The binder covered one face of RusA, a bacterial nuclease that resolves Holliday junctions. The site consisted of an exposed helix and the loops beside it, a surface mixing small, aromatic and charged side chains.

Target sequence: MKFFVPGDPIPKQSFRYSRTGGYTDPRVKAWQSTVGYYAELANVKPLTGSVKVSLSFLLKDRRRRDLDNLSKAILDSLNGIAYLDDKQVVDLHIVKALSKDPGVVIEIEEAK

Starting binder, a 94-residue minibinder: MSRRERLFRELAEPLDLLGEILEADDDEELRRYGPNIVGAFLFYVIKIDGLDEFQEIIDQLSAVVTDSRRRGEIRRLAERLAEGVEEKRREDEQ

The predicted pose of the binder on its target:
């Protein structure tokens, strides 16, 4: 299954920012909710086995946004939507490019 | 915590974020995060089966959310959305 999420991709910082326990930036949460909305529109259903994920980030500027932090926001947002737990992801392909139409192309499939 | 309480919190966070950005009068933040916030409203509205009821308010909000010159209209639309969702919550509890 493959779908596009328009918006400004927001990276999710790892444990450095979250060492105060459980806090997630509201800007990250808003982006993650937008991802959830478009997954619902695409009729994404949870897979129960191992999955492959491909993420193509389309960024409107050259602000530093590390691929690992960008992907973390997406994979976390898809828990309970595309899979039950992101530990099911065994193959992850990530690219980024500049674009006037920012967002992310998400592709999710069973790994065989 | 009940399913309804969790859903209400999911709307409150993007509303609070929008309010903070509007109060800070930060044009760049509004332009950058406004569309993502509208997406969050849509995600919540789908989850409460409210798309038919609230889509017009959200469409109007989406059309203006990045325009800092229309802060008053953005606030008014967000307030109408919050009020409508609260009324739906009360009706569904009957």
């Amino acid at each position: 299954m493959k779908f596009f999420v328009p918006g400004d991709p927001i990276p999710k910082q790892s444990f450095r920012y979250s060492r105060t326990g459980g806090y997630t930036d509201p800007r990250v949460k808003a982006w993650q909710s937008t991802v959830g909305y478009y997954a619902e529109l695409a009729n994404v259903k949870p897979l129960t086995g191992s999955v492959k994920v491909s993420l193509s980030f389309l960024l409107k500027d050259r602000r530093r946004r590390d691929l690992d932090n960008l992907s973390k926001a997406i994979l976390d947002s898809l828990n309970g939507i595309a899979y039950l737990d992101d530990k099911q992801v065994v193959d992850l392909h990530i690219v980024k490019a500049l674009s006037k139409d920012p967002g992310v192309v998400i592709e999710i499939e069973e790994a065989k | 915590m009940s399913r309804r309480e969790r859903l209400f919190r999911e709307l409150a966070e993007p509303l609070d974020l929008l309010g903070e950005i509007l109060e800070a009068d930060d044009d760049e933040e509004l332009r950058r995060y406004g569309p993502n916030i509208v997406g969050a409203f849509l995600f919540y509205v789908i989850k409460i089966d409210g798309l038919d009821e609230f889509q017009e308010i959200i469409d109007q909000l989406s059309a203006v959310v990045t325009d800092s010159r229309r802060r008053g209209e953005i606030r008014r639309l967000a307030e109408r959305l919050a009020e409508g969702v609260e009324e739906k919550r009360r009706e569904d509890e009957q």

All structures and binding effects described here came from computation and would need confirming by experiment.

At the start, the binder's second helix lay against the target helix, from R27 to Y37, and reached the target's loop residues D8 and I10. The binder's first helix met the target's P26, R27 and K29. Each round mutated the incumbent, the best binder so far.

Round 1 changed A to Y at position 40, and the variant underperformed badly in silico. The binder's alanine had rested against the target's A30, and with tyrosine no reliable complex emerged. Two facing methyl groups let helices approach closely, so a large ring probably had no room.

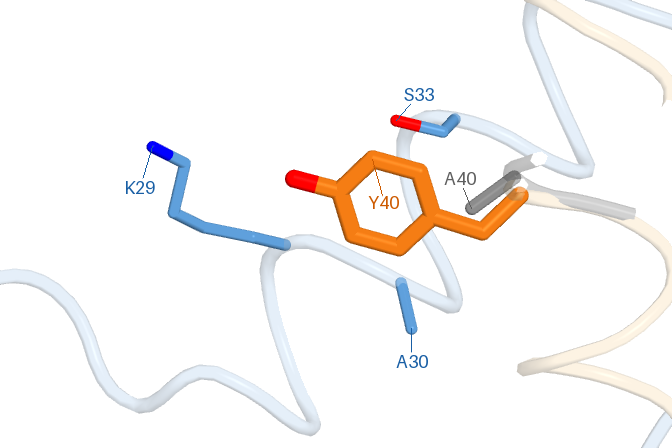
A to Y at position 40 near the target's K29, A30 and S33, with the old side chain gray, the new one orange and target residues blue. These views use one predicted model apiece and draw its polar contacts as dashes; the text goes by what most predictions agree on, which may be fewer bonds.

Round 2 combined I to L at position 37, L to V at position 42 and F to V at position 43, which the calculation strongly disfavored. The binder's I37 had grazed the target's A30, while L42 met Y37 and F43 covered S33, G36 and Y37. The variant's placement was uncertain. Shorter valines may have left the target's Y37 poorly covered, but no single mutation could be blamed.

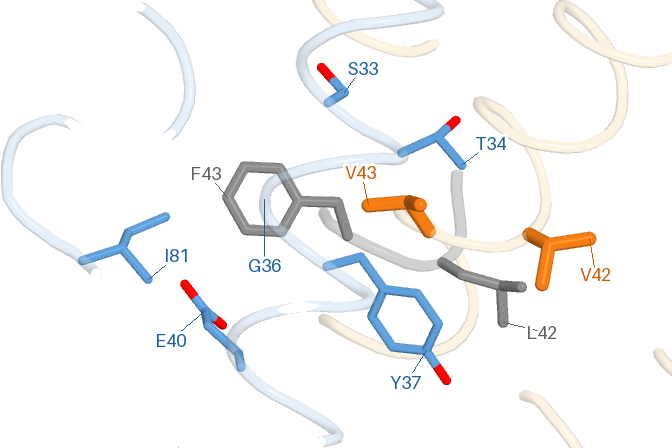
F to V at position 43 and L to V at position 42, with the target's S33, T34, G36, Y37, E40 and I81.

In round 3, L to F at position 17 underperformed by a wide margin in silico. Leucine had nestled against the target's P26 and R27, and phenylalanine gave no dependable binding mode. Both are hydrophobic, which suggested that size or shape mattered here.

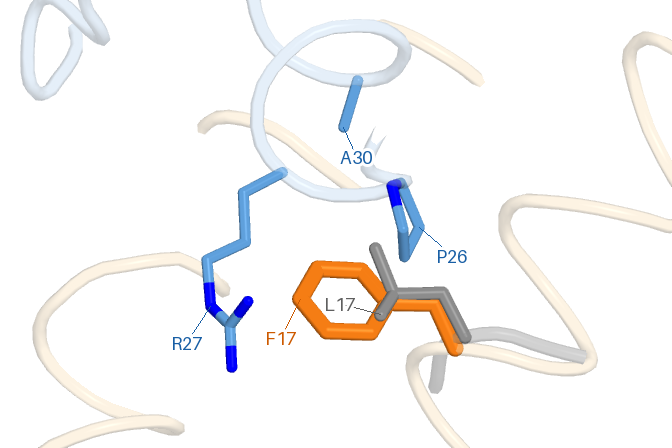
L to F at position 17, beside the target's P26, R27 and A30.

Round 4 brought L to I at position 17, I to T at position 21 and R to H at position 32, and was heavily disfavored by the calculation. The binder's L17 had touched the target's P26 and R27, I21 had brushed R27, and R32 had formed a salt bridge with D8 despite lying near the positive K60 and R63. No trustworthy complex remained. The shorter, mostly neutral histidine would struggle to replace that bridge, though the other mutations could also have been responsible.

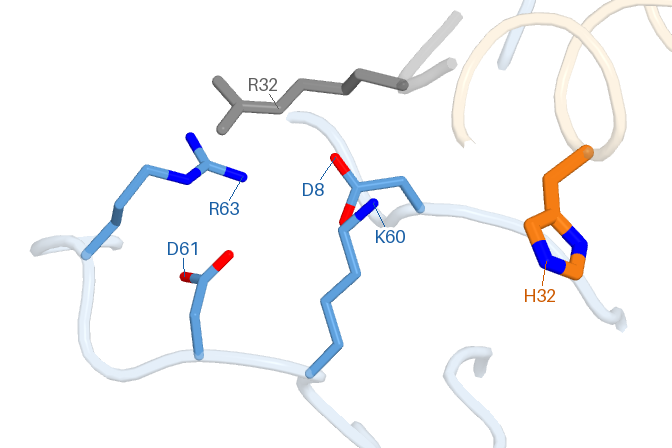
R to H at position 32, laid onto the earlier design's pose, with the target's D8, K60, D61 and R63.

The calculation also strongly disfavored round 5, L to E at position 17. Glutamate might have paired with the target's R27, but the binder found no settled placement. Leucine's nonpolar contact with P26 and R27 was apparently worth more than a possible charge pair.

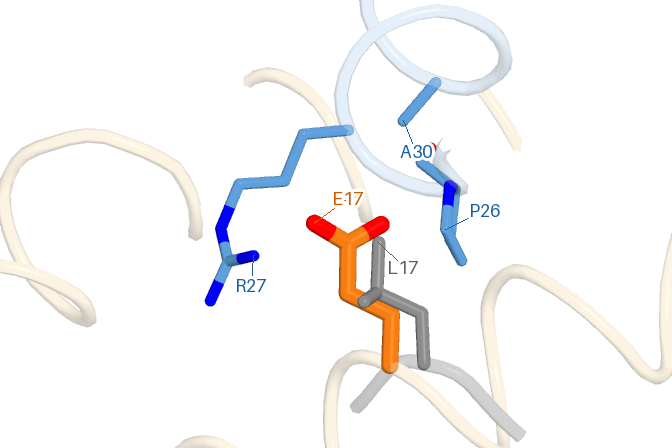
L to E at position 17, near the target's P26, R27 and A30.

Round 6 made E to D at position 29, A to G at position 40 and F to I at position 43, and fell far below the incumbent in silico. These binder residues had supplied a salt bridge to the target's R27, a close fit to A30 and cover for S33, G36 and Y37, respectively. The new complex was too uncertain to read. Every side chain shrank, and glycine also tends to weaken helices, leaving several possible causes.

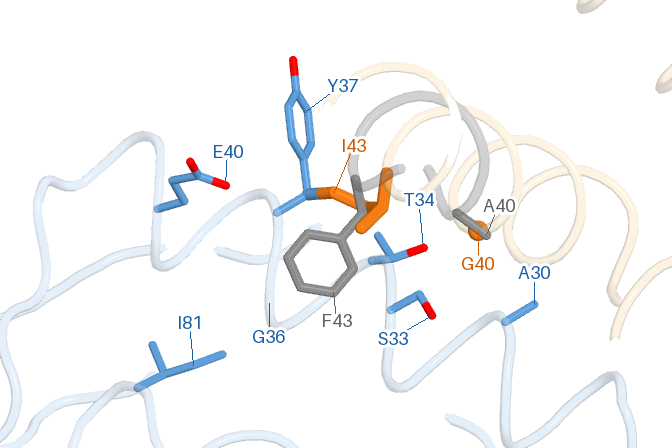
F to I at position 43 and A to G at position 40, with the target's A30, S33, T34, G36, Y37, E40 and I81.

Round 7 took F to I at position 43 alone, and it too underperformed severely in silico. This mutation was enough to cost the binder a reliable pose. The target's G36 has no side chain, so a flat ring can lie close to the helix between S33 and Y37, a fit that branched isoleucine probably could not copy.

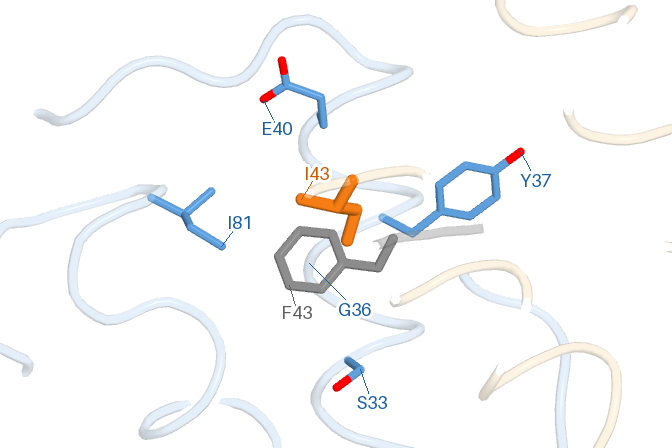
F to I at position 43, facing the target's S33, G36, Y37, E40 and I81.

For round 8, E to N at position 13, L to M at position 42 and F to K at position 43 were together strongly disfavored by the calculation. The binder's E13 had paired with the target's K29, and L42 and F43 had shared Y37. No credible complex formed. Losing the ring was a plausible cause given round 7, although lysine was not tested alone.

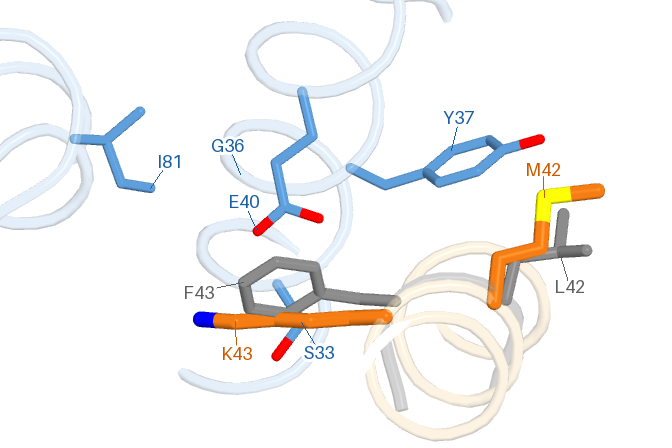
F to K at position 43 and L to M at position 42, with the target's S33, G36, Y37, E40 and I81.

Round 9, L to Y at position 17, greatly underperformed in silico. As with phenylalanine, a defined contact with the target's P26 and R27 gave way to an uncertain pose. The spot appeared to suit leucine's particular size and shape.

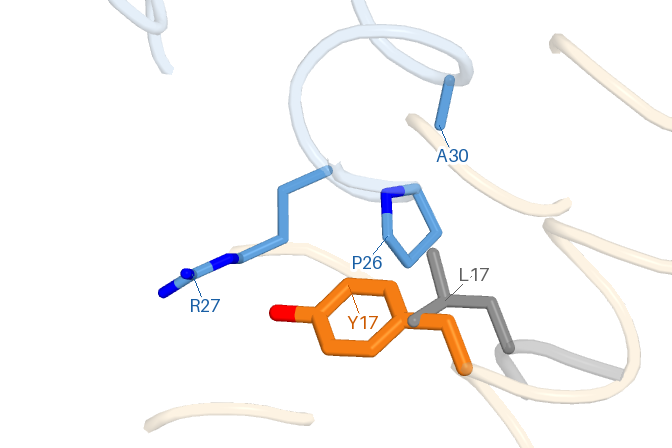
L to Y at position 17, next to the target's P26, R27 and A30.

In round 10, E to R at position 87 was favored by the calculation and became the incumbent. Neither side chain, on the binder's fourth helix, made lasting contact with the target. Elsewhere, the binder's K47 gained a salt bridge to the target's E40, and F43 reached the target's I81. The benefit was presumably indirect, perhaps through the binder's overall charge or helix arrangement.

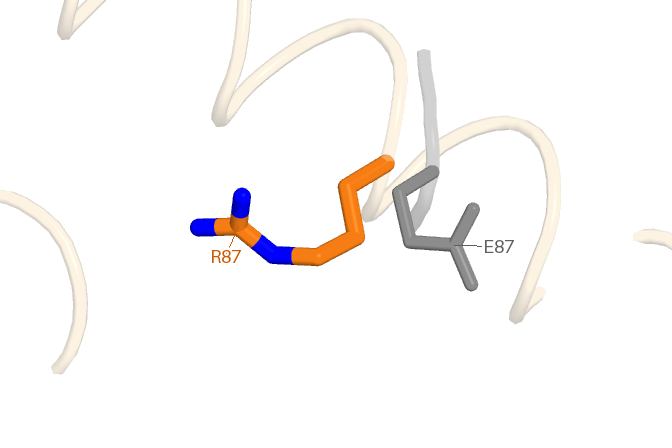
E to R at position 87, with no target residue close enough to draw.

Round 11 changed Y to D at position 33 and underperformed the new incumbent by far in silico. The binder's tyrosine had leaned on the target's I10 and R27, whereas aspartate left the pose unresolved. A short, charged group was probably a poor substitute for a ring lying along arginine.

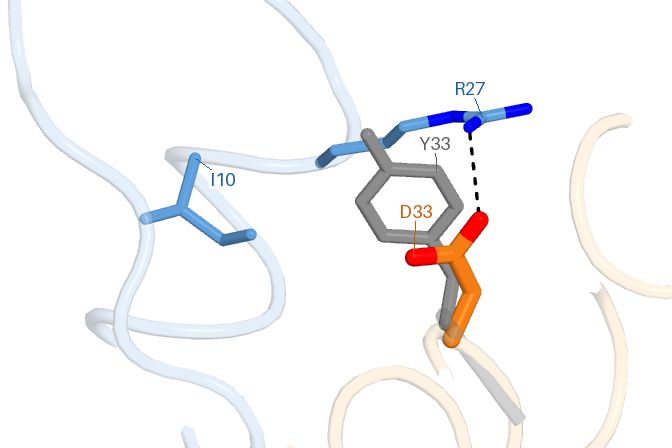
Y to D at position 33, with the target's I10 and R27.

Round 12, V to I at position 64, outperformed by a large margin in silico and was carried forward. This residue in the binder's third helix had no persistent target contact before or after, and F43 even lost contact with the target's E40 and I81. The contacts did not explain the gain. The extra carbon may have improved packing within the binder.

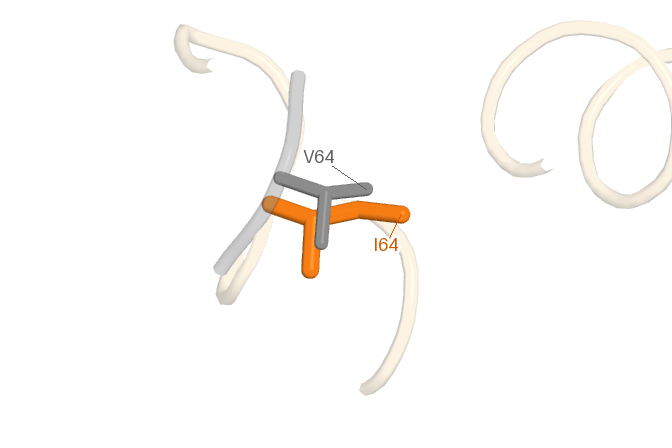
V to I at position 64, with no target residue near enough to show.

With I to T at position 46, round 13 came out level in silico, and the incumbent stayed. Both side chains touched the target's Y37. Threonine keeps isoleucine's branching and a methyl group, which seemed sufficient here.

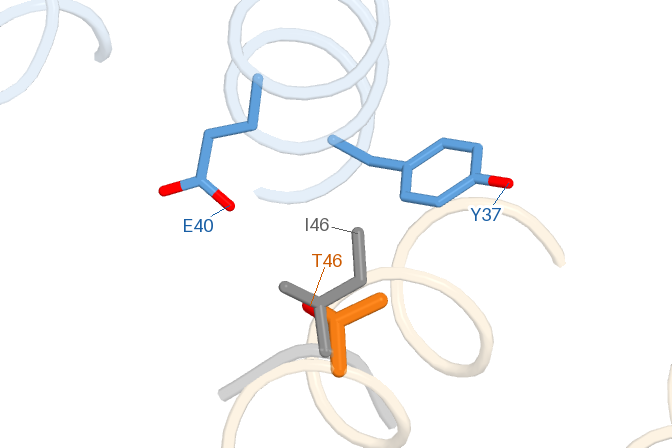
I to T at position 46, beside the target's Y37 and E40.

The calculation sharply disfavored round 14, A to I at position 40. The binder's alanine had sat against the target's A30, with a backbone hydrogen bond to T34, and isoleucine yielded no convincing complex. As in round 1, added bulk probably held the helices apart.

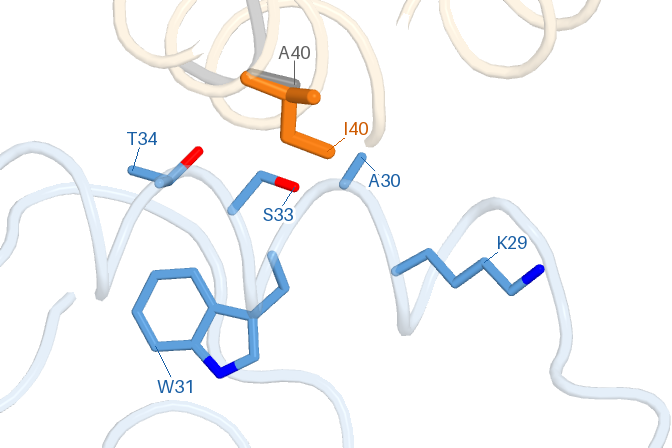
A to I at position 40, laid onto the earlier design's pose, with the target's K29, A30, W31, S33 and T34.

Round 15 joined I to V at position 21, Y to H at position 33 and F to Y at position 43, and outperformed the incumbent in silico, so all three were kept. The binder's V21 still skimmed the target's R27, H33 held R27 but lost I10, and Y43 covered S33, G36 and Y37 as before. Retaining rings at 33 and 43 may explain why these substitutions were tolerated, but the gain could not be assigned to any one.

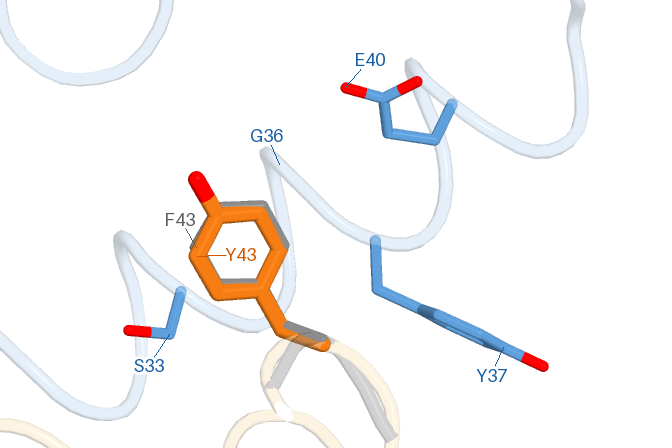
F to Y at position 43, against the target's S33, G36, Y37 and E40.

Round 16, Y to E at position 44, was disfavored by the calculation. The binder lost a light touch on the target's S33 and the bridge from K47 to the target's E40, while its E28 came near the like-charged D61 of the target. The new glutamate may have drawn K47 away, one helical turn along.

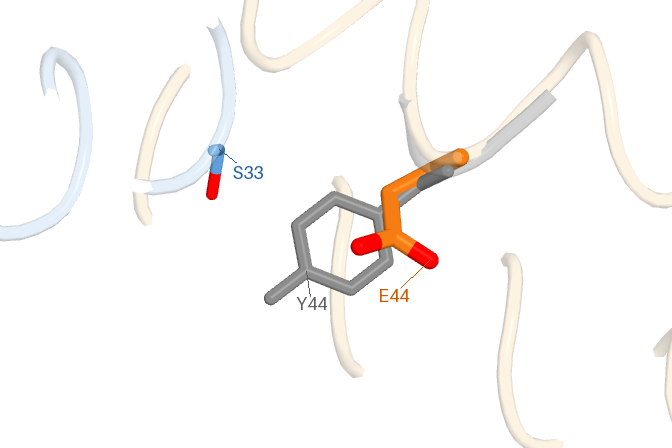
Y to E at position 44, near the target's S33.

In round 17, E to L at position 13 made little difference in silico and was not adopted. The salt bridge to the target's K29 disappeared, while the binder's A40 regained its backbone hydrogen bond to T34. The bridge therefore looked dispensable.

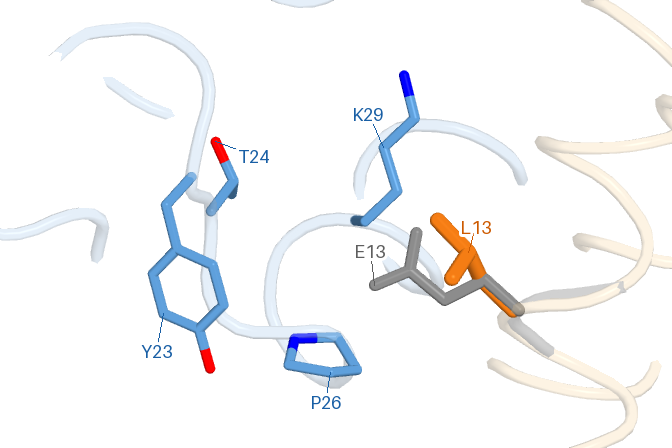
E to L at position 13, with the target's Y23, T24, P26 and K29.

Round 18, Y to H at position 44, was neither favored nor disfavored, leaving the incumbent in place. Histidine kept the glancing contact with the target's S33. Together with round 16, this suggested that the position accepted another ring more readily than a negative charge.

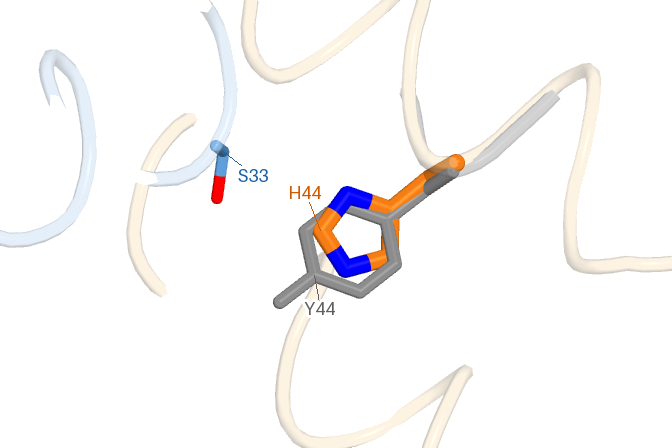
Y to H at position 44, near the target's S33.

The best design was that of round 15, which far outperformed the start in silico and had a confidently predicted interface. It carried E to R at position 87, V to I at position 64, I to V at position 21, Y to H at position 33 and F to Y at position 43.

Final binder: MSRRERLFRELAEPLDLLGEVLEADDDEELRRHGPNIVGAFLYYVIKIDGLDEFQEIIDQLSAIVTDSRRRGEIRRLAERLAEGVERKRREDEQ

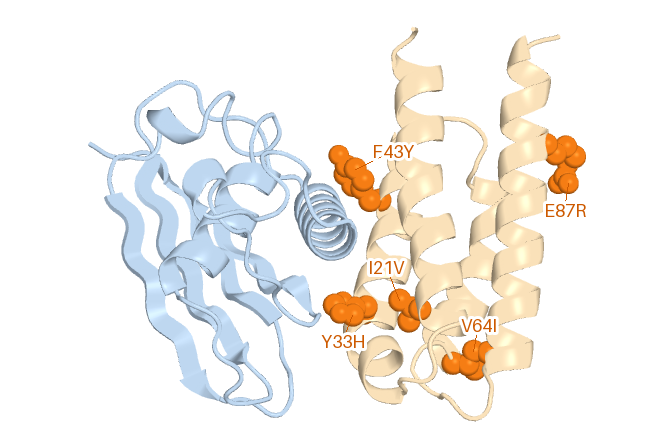
The whole final complex, with the target pale blue, the binder pale orange and side chains that differ from the start as orange spheres.

For this target, the predictions favored a binder with a small alanine at 40 against the target's A30, a phenylalanine or tyrosine at 43 over S33, G36 and Y37, leucine at 17 against P26 and R27, and a ring at 33 along R27. Around these, the modelled binder's N36 hydrogen-bonded to the target's D8 and T34, and L42 and I46 flanked Y37. Its E28, E29, R32 and K47 paired with the target's K60, R27, D8 and E40, respectively, though none of those four was mutated alone.

The calculations tolerated leucine at binder position 13, threonine at 46 and histidine at 44. They disfavored bulk at 40, loss of the ring at 43, aromatic or acidic replacements at 17, and acidic residues at 33 or 44. They also favored isoleucine at 64 and arginine at 87, so positions away from the target mattered to predicted binding as well.